# Interface edits in a minibinder against protein adenylyltransferase

Target, protein adenylyltransferase: MIQKTNLNEVESIMKKLKESMAILRDKYNVKNLEIFGSYVRGEQKMRSDLDILVEFTETIDLFKYIELENYMGEILGVKVDLVMKDTLKPRIKDRILNEAIPV

Starting minibinder: SEKAIIRALRKEKKELKKEIEELLKKVKDPKKKAAFEKIYRKLEKHGSGELDIEGMSKDELKILIDELKMLVDEYAGLRAIIEEEIANQ

The two are predicted to dock like this:
């Protein structure tokens, strides 16, 4: 019951992200995206941030990174917390990588 | 020795945070200021915080050291970017 509802929300998010991948790759150098955190675990609340892992084909500057995060929030209709995969702290890295769902 | 390293890294982090907070007051471009502040808040959100290290094993302490080094480097990088912006305005 709870997982069915969460899967529908995650499926909608995944669809929107997949539809936007060409822009994300071309404008923002996105290589890969994964969703993790409360949305994947079905624990999200009404105002929960959507946690997204990102890898880039090459480094982008800080302002373009914030622009990307804001853009993703706009197209998804939720607040996005964009996290670079290579900045994951050691104590939580394995847990996050094990639960993450690739886009 | 690991605990002494952790205390030194925590002190360095605290000093970097104070410097960044003061530098942010000097940024004139409101769009750039907002972007720097957002990155600063992300570092605070995703940092280790003040874990009690007294009961940690040596292996756990080494992992915390690695994590704190990453965080200190991230704060130092943000400080450098903000300093460059101030120098150019």
């Amino acid at each position: 019951m709870i997982q069915k509802t969460n899967l529908n929300e995650v499926e909608s998010i995944m669809k929107k992200l997949k539809e936007s991948m060409a822009i994300l790759r071309d404008k923002y150098n996105v290589k890969n995206l994964e969703i993790f955190g409360s949305y994947v675990r079905g624990e999200q609340k009404m105002r929960s941030d959507l946690d997204i892992l990102v890898e880039f084909t090459e480094t982008i500057d800080l302002f373009k990174y914030i622009e990307l995060e804001n853009y993703m929030g706009e197209i998804l209709g939720v607040k996005v917390d964009l996290v670079m995969k290579d900045t994951l702290k050691p104590r939580i890295k394995d847990r996050i990588l094990n639960e993450a769902i690739p886009v | 020795s690991e605990k002494a390293i952790i205390r030194a890294l925590r002190k360095e982090k605290k000093e970097l945070k104070k410097e960044i907070e003061e530098l942010l007051k000097k940024v004139k471009d409101p769009k750039k200021k907002a972007a720097f502040e957002k990155i600063y808040r992300k570092l605070e959100k995703h940092g280790s915080g003040e874990l009690d290290i007294e009961g940690m094993s040596k292996d756990e302490l080494k992992i915390l050291i690695d994590e704190l080094k990453m965080l200190v480097d991230e704060y130092a990088g943000l400080r450098a970017i903000i300093e460059e912006e101030i120098a150019n305005q």

Every structure and every effect on binding described here comes from computation, not experiment.

1. F36L and K38M, both in helix 2 of the starting binder, are predicted to weaken binding severely. In the parent, F36 lies against target L62 and F63, while K38 rests on target I66, forms a salt bridge with E69 and hydrogen-bonds to N70. The edited binder cannot be placed reliably on the target, so there are no new contacts to read. Losing the aromatic ring, the charged amine or both could be responsible. The starting design remains the parent.

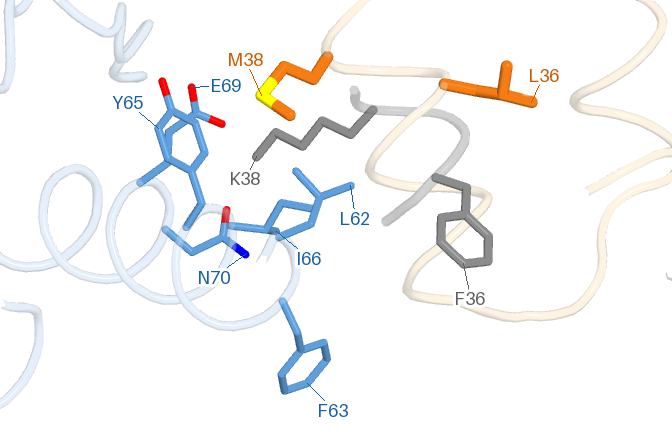
F36L and K38M near target L62, F63, I66, E69 and N70, with old side chains in gray, new ones in orange and target residues in blue. Throughout, dashed lines are the polar contacts of just the one model drawn; the discussion ignores those that don't recur across predictions.

2. I39Y, in helix 2, is expected to enhance affinity. The isoleucine contacts L62 and I66 on a target helix; the tyrosine keeps both and also reaches target Y65. Binder K42 now settles against target Y65 and E69 as well. The larger ring probably covers this mostly nonpolar face more completely, and may help seat the neighbouring lysine. This design becomes the parent.

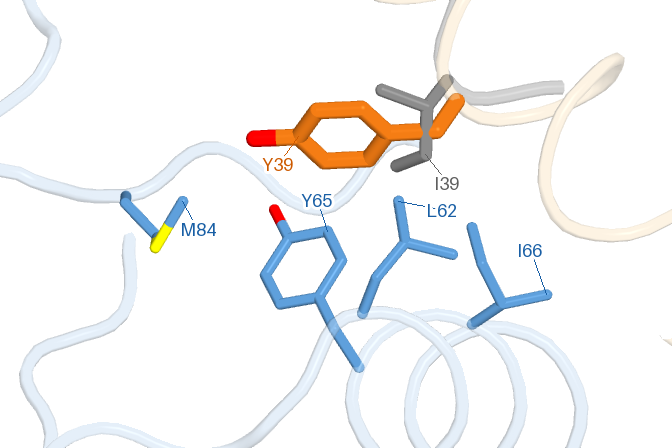
I39Y with target L62, Y65, I66 and M84.

3. With K32M, also in helix 2, predicted binding is much weaker. The lysine lies against target F63, whereas methionine only grazes the ring, and binder K42 loses its packing against target E69. Lysine's methylene chain can be a good partner for an aromatic ring, so a more hydrophobic replacement need not fit better. Still, these modest contact changes hardly explain so large a loss. K32 stays.

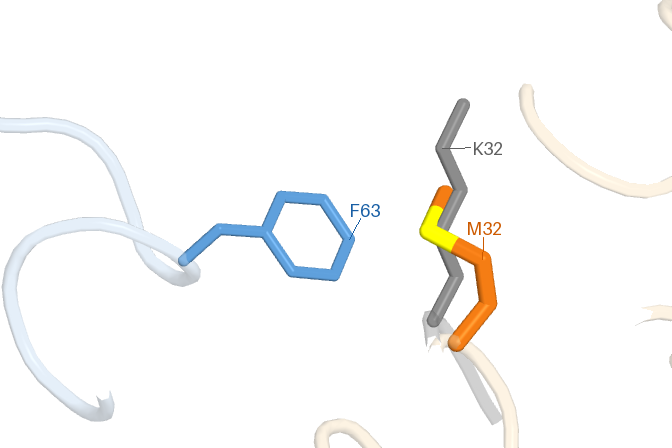
K32M beside target F63.

4. K38Q is predicted to strengthen binding. At this helix 2 position, glutamine preserves the contact with target I66 and the hydrogen bond to N70, and exchanges the salt bridge to target E69 for a hydrogen bond. An amide can both donate and accept hydrogen bonds, and costs less to shield from water than a charged amine, which may suit a site on the border of a hydrophobic patch. Q38 joins Y39 in the parent.

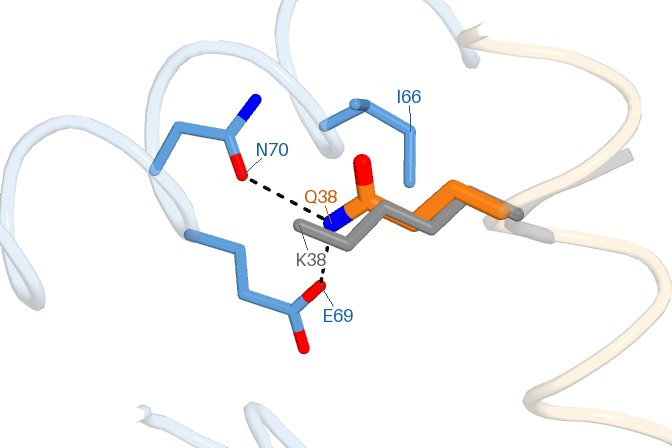
K38Q with target I66, E69 and N70.

5. A35L, in helix 2, is expected to reduce affinity sharply. Leucine touches the same target residues as alanine, F63 and I66, but contacts shift elsewhere. Binder L51, I63 and I81 pick up target R91, P90 and L62, respectively, while binder M70 comes away from target K89 and P90. Such scattered changes suggest that alanine already fills the available space, and that extra bulk pushes the binder into a poorer fit. The edit is dropped.

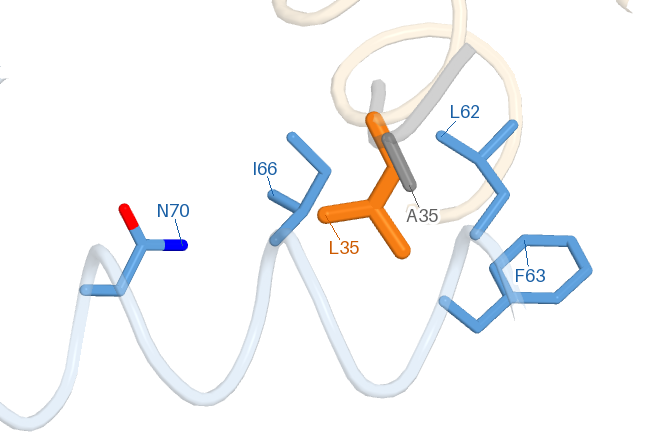
A35L among target L62, F63, I66 and N70.

6. S48Q leaves predicted affinity about where it was. The serine sits in the loop between binder helices 2 and 3 and just brushes target R91; glutamine finds no lasting partner. There seems to be little to lose here, and the parent keeps S48.

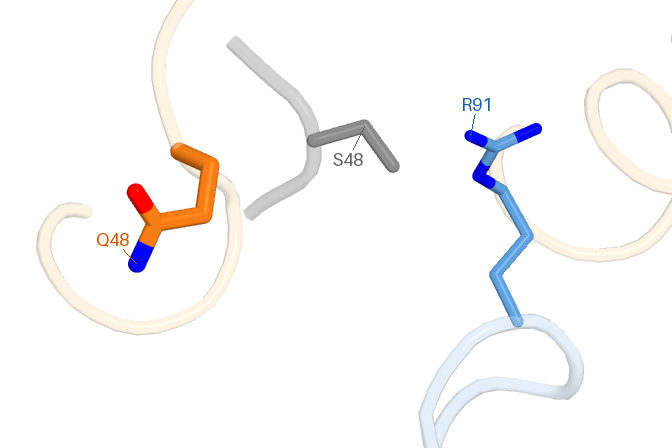
S48Q near target R91.

7. Y39D is predicted to weaken binding drastically. The parent's tyrosine reaches from helix 2 across target L62, Y65 and I66, and with aspartate there is no dependable model of the complex. A short carboxylate would give up that nonpolar coverage and put a charge against a surface poorly able to solvate it, the likely reason for the loss. Y39 is retained.

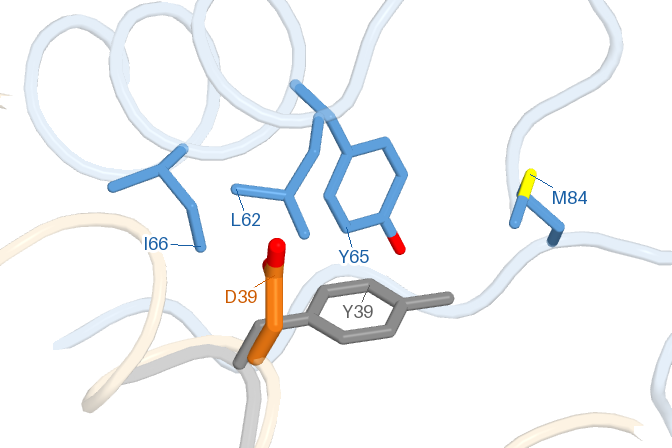
Y39D laid onto the parent's pose, with target L62, Y65, I66 and M84.

8. Together, L64Y and L71D in helix 3 are expected to enhance affinity. Neither leucine makes a consistent contact with the target. D71 now forms a salt bridge with target K89, Y64 skims target R91, and binder K45 gains packing against target D81. Replacing leucines with more polar groups plausibly suits this basic target loop, although the gain cannot be assigned to either edit alone. Both pass into the new parent.

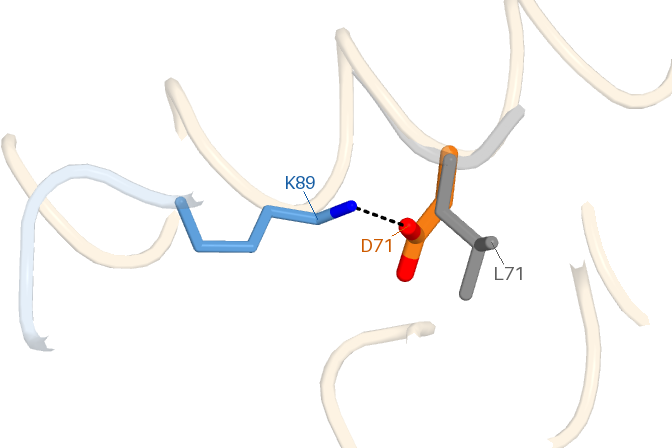
L71D beside target K89.

9. K42I in helix 2, combined with I63V in helix 3, brings a large drop in expected affinity. Binder K42 lies along target Y65 and E69, forms salt bridges with E69 and D81, and hydrogen-bonds to the backbone of target L82. Isoleucine can make none of those polar interactions and only glances off target Y65, I66 and E69. Valine, meanwhile, trades binder I63's packing against target R91 for marginal contact with P90 and R91. The lysine looks like the greater loss, though this design alone cannot separate the edits. Neither is kept.

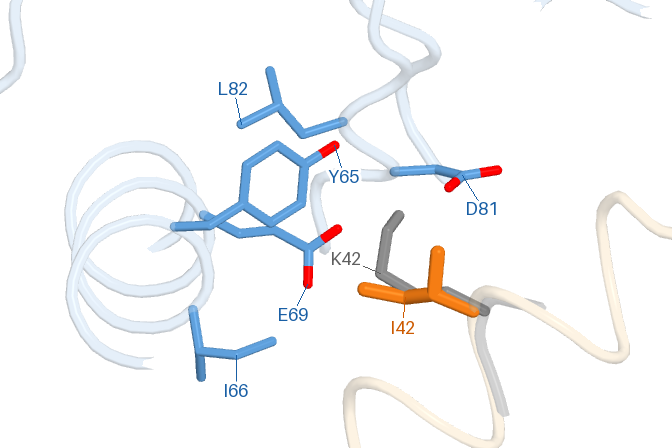
K42I with target Y65, I66, E69, D81 and L82.

10. The charge reversal E67K, in helix 3, is predicted to weaken binding greatly. The glutamate nestles against target K89, P90 and R91, engaging R91 through both a salt bridge and a backbone hydrogen bond. Lysine retains only the K89 contact and brings a positive charge close to R91. Binder H46 also loses its contact with target V83, as does binder M70 with target T87. Turning attraction into repulsion probably loosens this whole side of the interface, and the parent keeps E67.

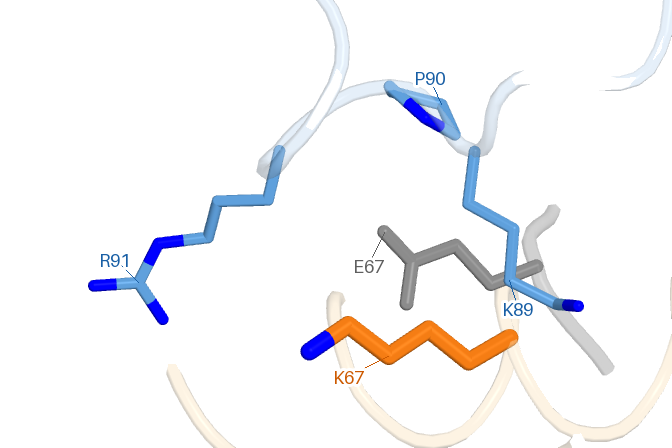
E67K against target K89, P90 and R91.

11. D52P and E74Q together make no appreciable difference to predicted binding. Binder position 52 is in a loop and has no persistent target contact as either aspartate or proline. E74, in helix 3, forms a salt bridge with target K89 in the starting design, but in the present parent it merely brushes target T87 and K89, as does glutamine. Its charge appears dispensable in this setting. The parent is unchanged.

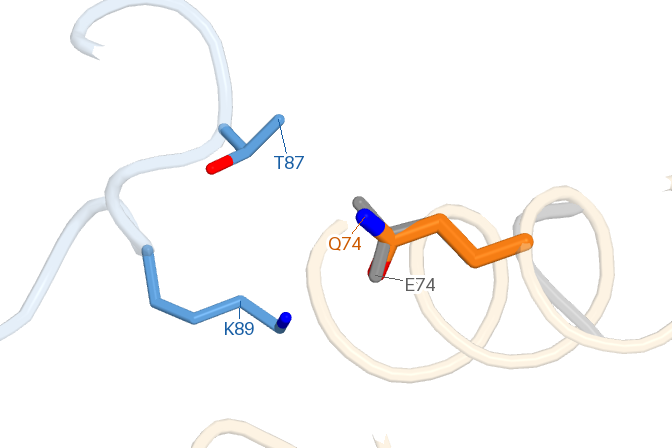
E74Q near target T87 and K89.

12. On its own, I63V is expected to leave affinity essentially unchanged. The shorter helix 3 side chain again gives up packing against target R91 for light contact with P90 and R91, apparently at little cost. That points to K42I as the source of the large loss in design 9. With no gain from valine, I63 stays.

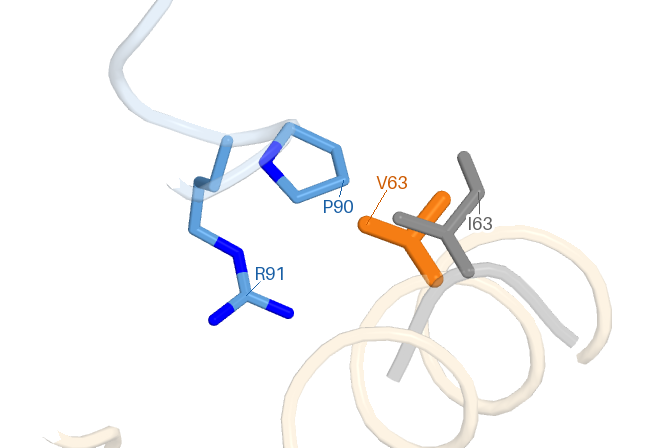
I63V with target P90 and R91.

13. Predicted binding is also about the same with E74D. Shortening this helix 3 side chain removes a faint contact with target T87 and leaves an equally faint one with K89. Taken with design 11, this suggests a peripheral position where neither length nor charge matters much. The edit is not carried forward.

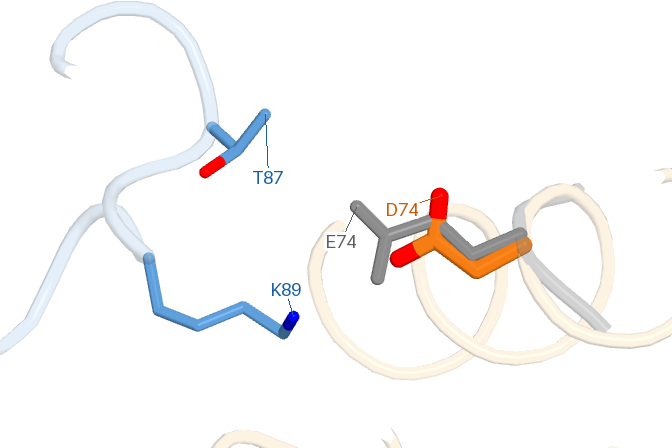
E74D near target T87 and K89.

14. Q38K and Y39I, which restore the starting residues in helix 2, are expected to reduce affinity. Lysine recovers its salt bridge with target E69, but isoleucine reaches only target L62 and I66, missing Y65. Binder A35 also loses contact with target I66, and binder K42 no longer lies against target Y65 and E69. This agrees with designs 2 and 4, and suggests that the pair helps its neighbours fit as well. The parent retains Q38 and Y39.

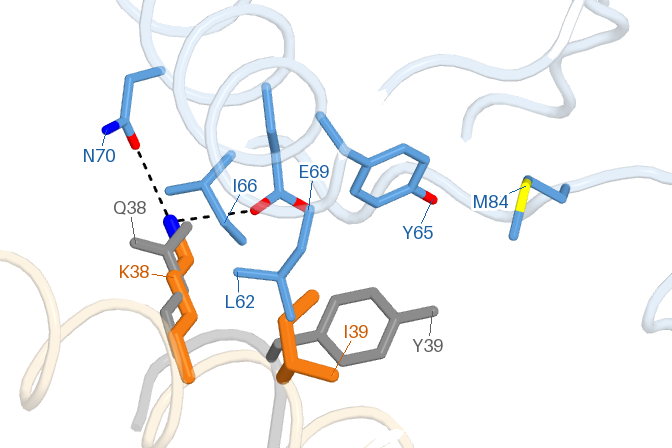
Q38K and Y39I with target L62, Y65, I66, E69 and N70.

15. S57D has little effect on predicted affinity. Neither side chain at this binder loop position holds a contact with the target. A hydrogen bond involving the backbone appears between binder E60 and target R91, but brings no evident benefit, and the edit is set aside.

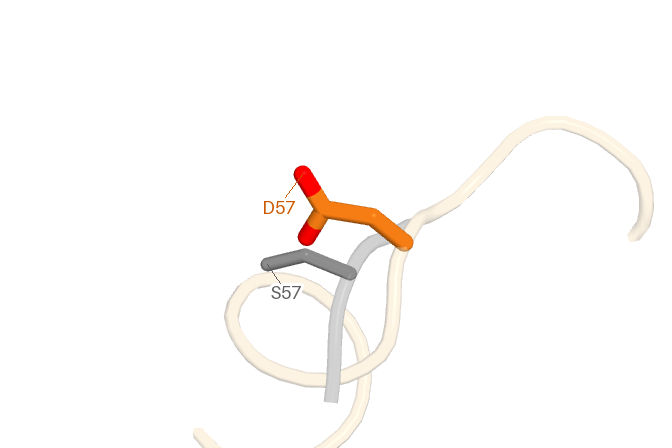
S57D, with no target residue close enough to be drawn.

16. The E67D design is predicted to bind about as well as the parent. Aspartate loses the glutamate's packing against target K89, P90 and R91, yet keeps the salt bridge to R91 and the hydrogen bond to its backbone. Binder L51 and I63 gain contacts with target R91 and P90, respectively, which may compensate. Set beside design 10, this implies that the carboxylate matters more than chain length at this helix 3 position. E67 remains in the parent.

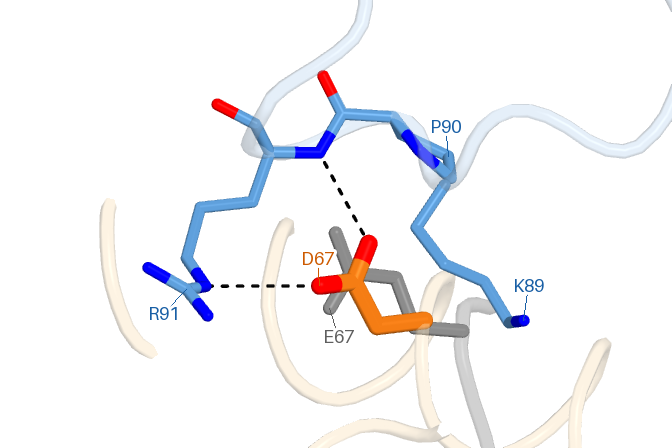
E67D against target K89, P90 and R91.

17. Pairing I63V with D71N in helix 3 produces no clear change in expected affinity. Valine again loosens the contact with target R91, and asparagine replaces the salt bridge to target K89 with only a slight touch. Since I63V alone is neutral, that salt bridge seems to contribute little. The gain in design 8 may therefore owe more to Y64, or to having a small polar residue in place of binder L71, but the contacts do not settle it. Neither edit is adopted.

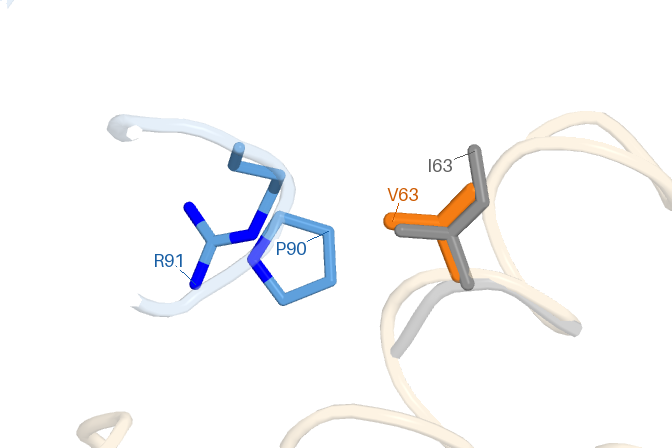
I63V beside target P90 and R91.

18. K42I in helix 2 and E67L in helix 3 are together predicted to weaken binding severely. They remove the amine that engages target E69, D81 and the L82 backbone, along with the carboxylate that holds target R91, and no trustworthy bound arrangement emerges. Nonpolar side chains cannot replace such interactions. However, K42I is already implicated in a large loss, so the share due to E67L is unknown. Both edits are discarded.

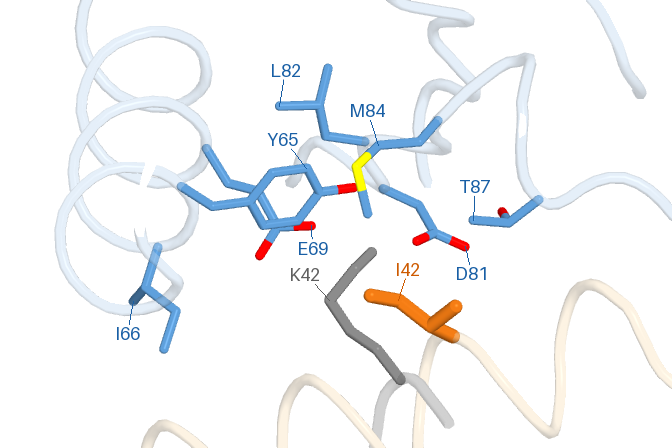
K42I among target Y65, I66, E69, D81, L82, M84 and T87.

19. K32L in helix 2, with L51F in the following loop, is expected to reduce affinity. Leucine maintains the lysine's contact with target F63, and phenylalanine sits against target R91, which L51 scarcely reaches. Binder K42, however, loses its packing against target E69, as it does with K32M. That parallel casts suspicion on replacing K32, but neither edit is tested alone and the local contacts do not explain the loss. The parent stands.

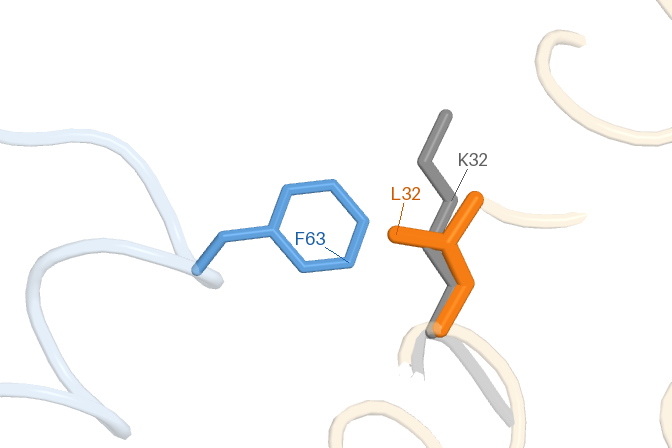
K32L beside target F63.

The best of the series is design 8, which carries K38Q, I39Y, L64Y and L71D. Its interface is modelled with confidence, and it is predicted to bind far more strongly than the starting design.

Final sequence: SEKAIIRALRKEKKELKKEIEELLKKVKDPKKKAAFEQYYRKLEKHGSGELDIEGMSKDELKIYIDELKMDVDEYAGLRAIIEEEIANQ

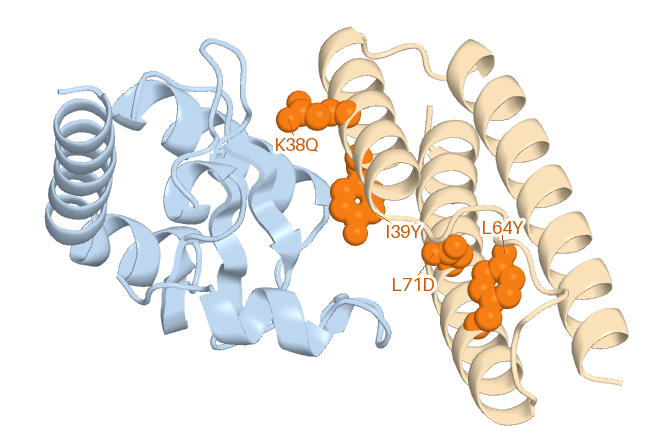
The whole final complex, with the target in pale blue, the binder in pale orange and the side chains that differ from the start as orange spheres.

The predictions favor a binder whose helix 2 closely covers the hydrophobic face formed by target L62, F63, Y65 and I66. On the binder, that means a large aromatic residue at 39, where tyrosine outperforms isoleucine, a small one at 35, and glutamine in preference to lysine at 38, within hydrogen-bonding reach of target E69 and N70. Binder K32 and F36 are best kept against target F63, although F36 is only ever changed alongside another edit.

Beyond that face, the predictions favor complementary charge. Lysine at binder position 42 links target E69, D81 and the L82 backbone; binder K45 and H46 also engage D81, but are untested. At binder position 67, either glutamate or aspartate serves to hold target R91. Binder Y64 and D71 help as a pair, with asparagine tolerated at 71, while the edits tried at binder positions 48, 52, 57, 63 and 74 matter little. The changes to avoid in the binder, each associated with much weaker predicted binding, are methionine at 32, leucine's extra bulk at 35, an acid at 39, a nonpolar replacement for K42 and a positive charge at 67.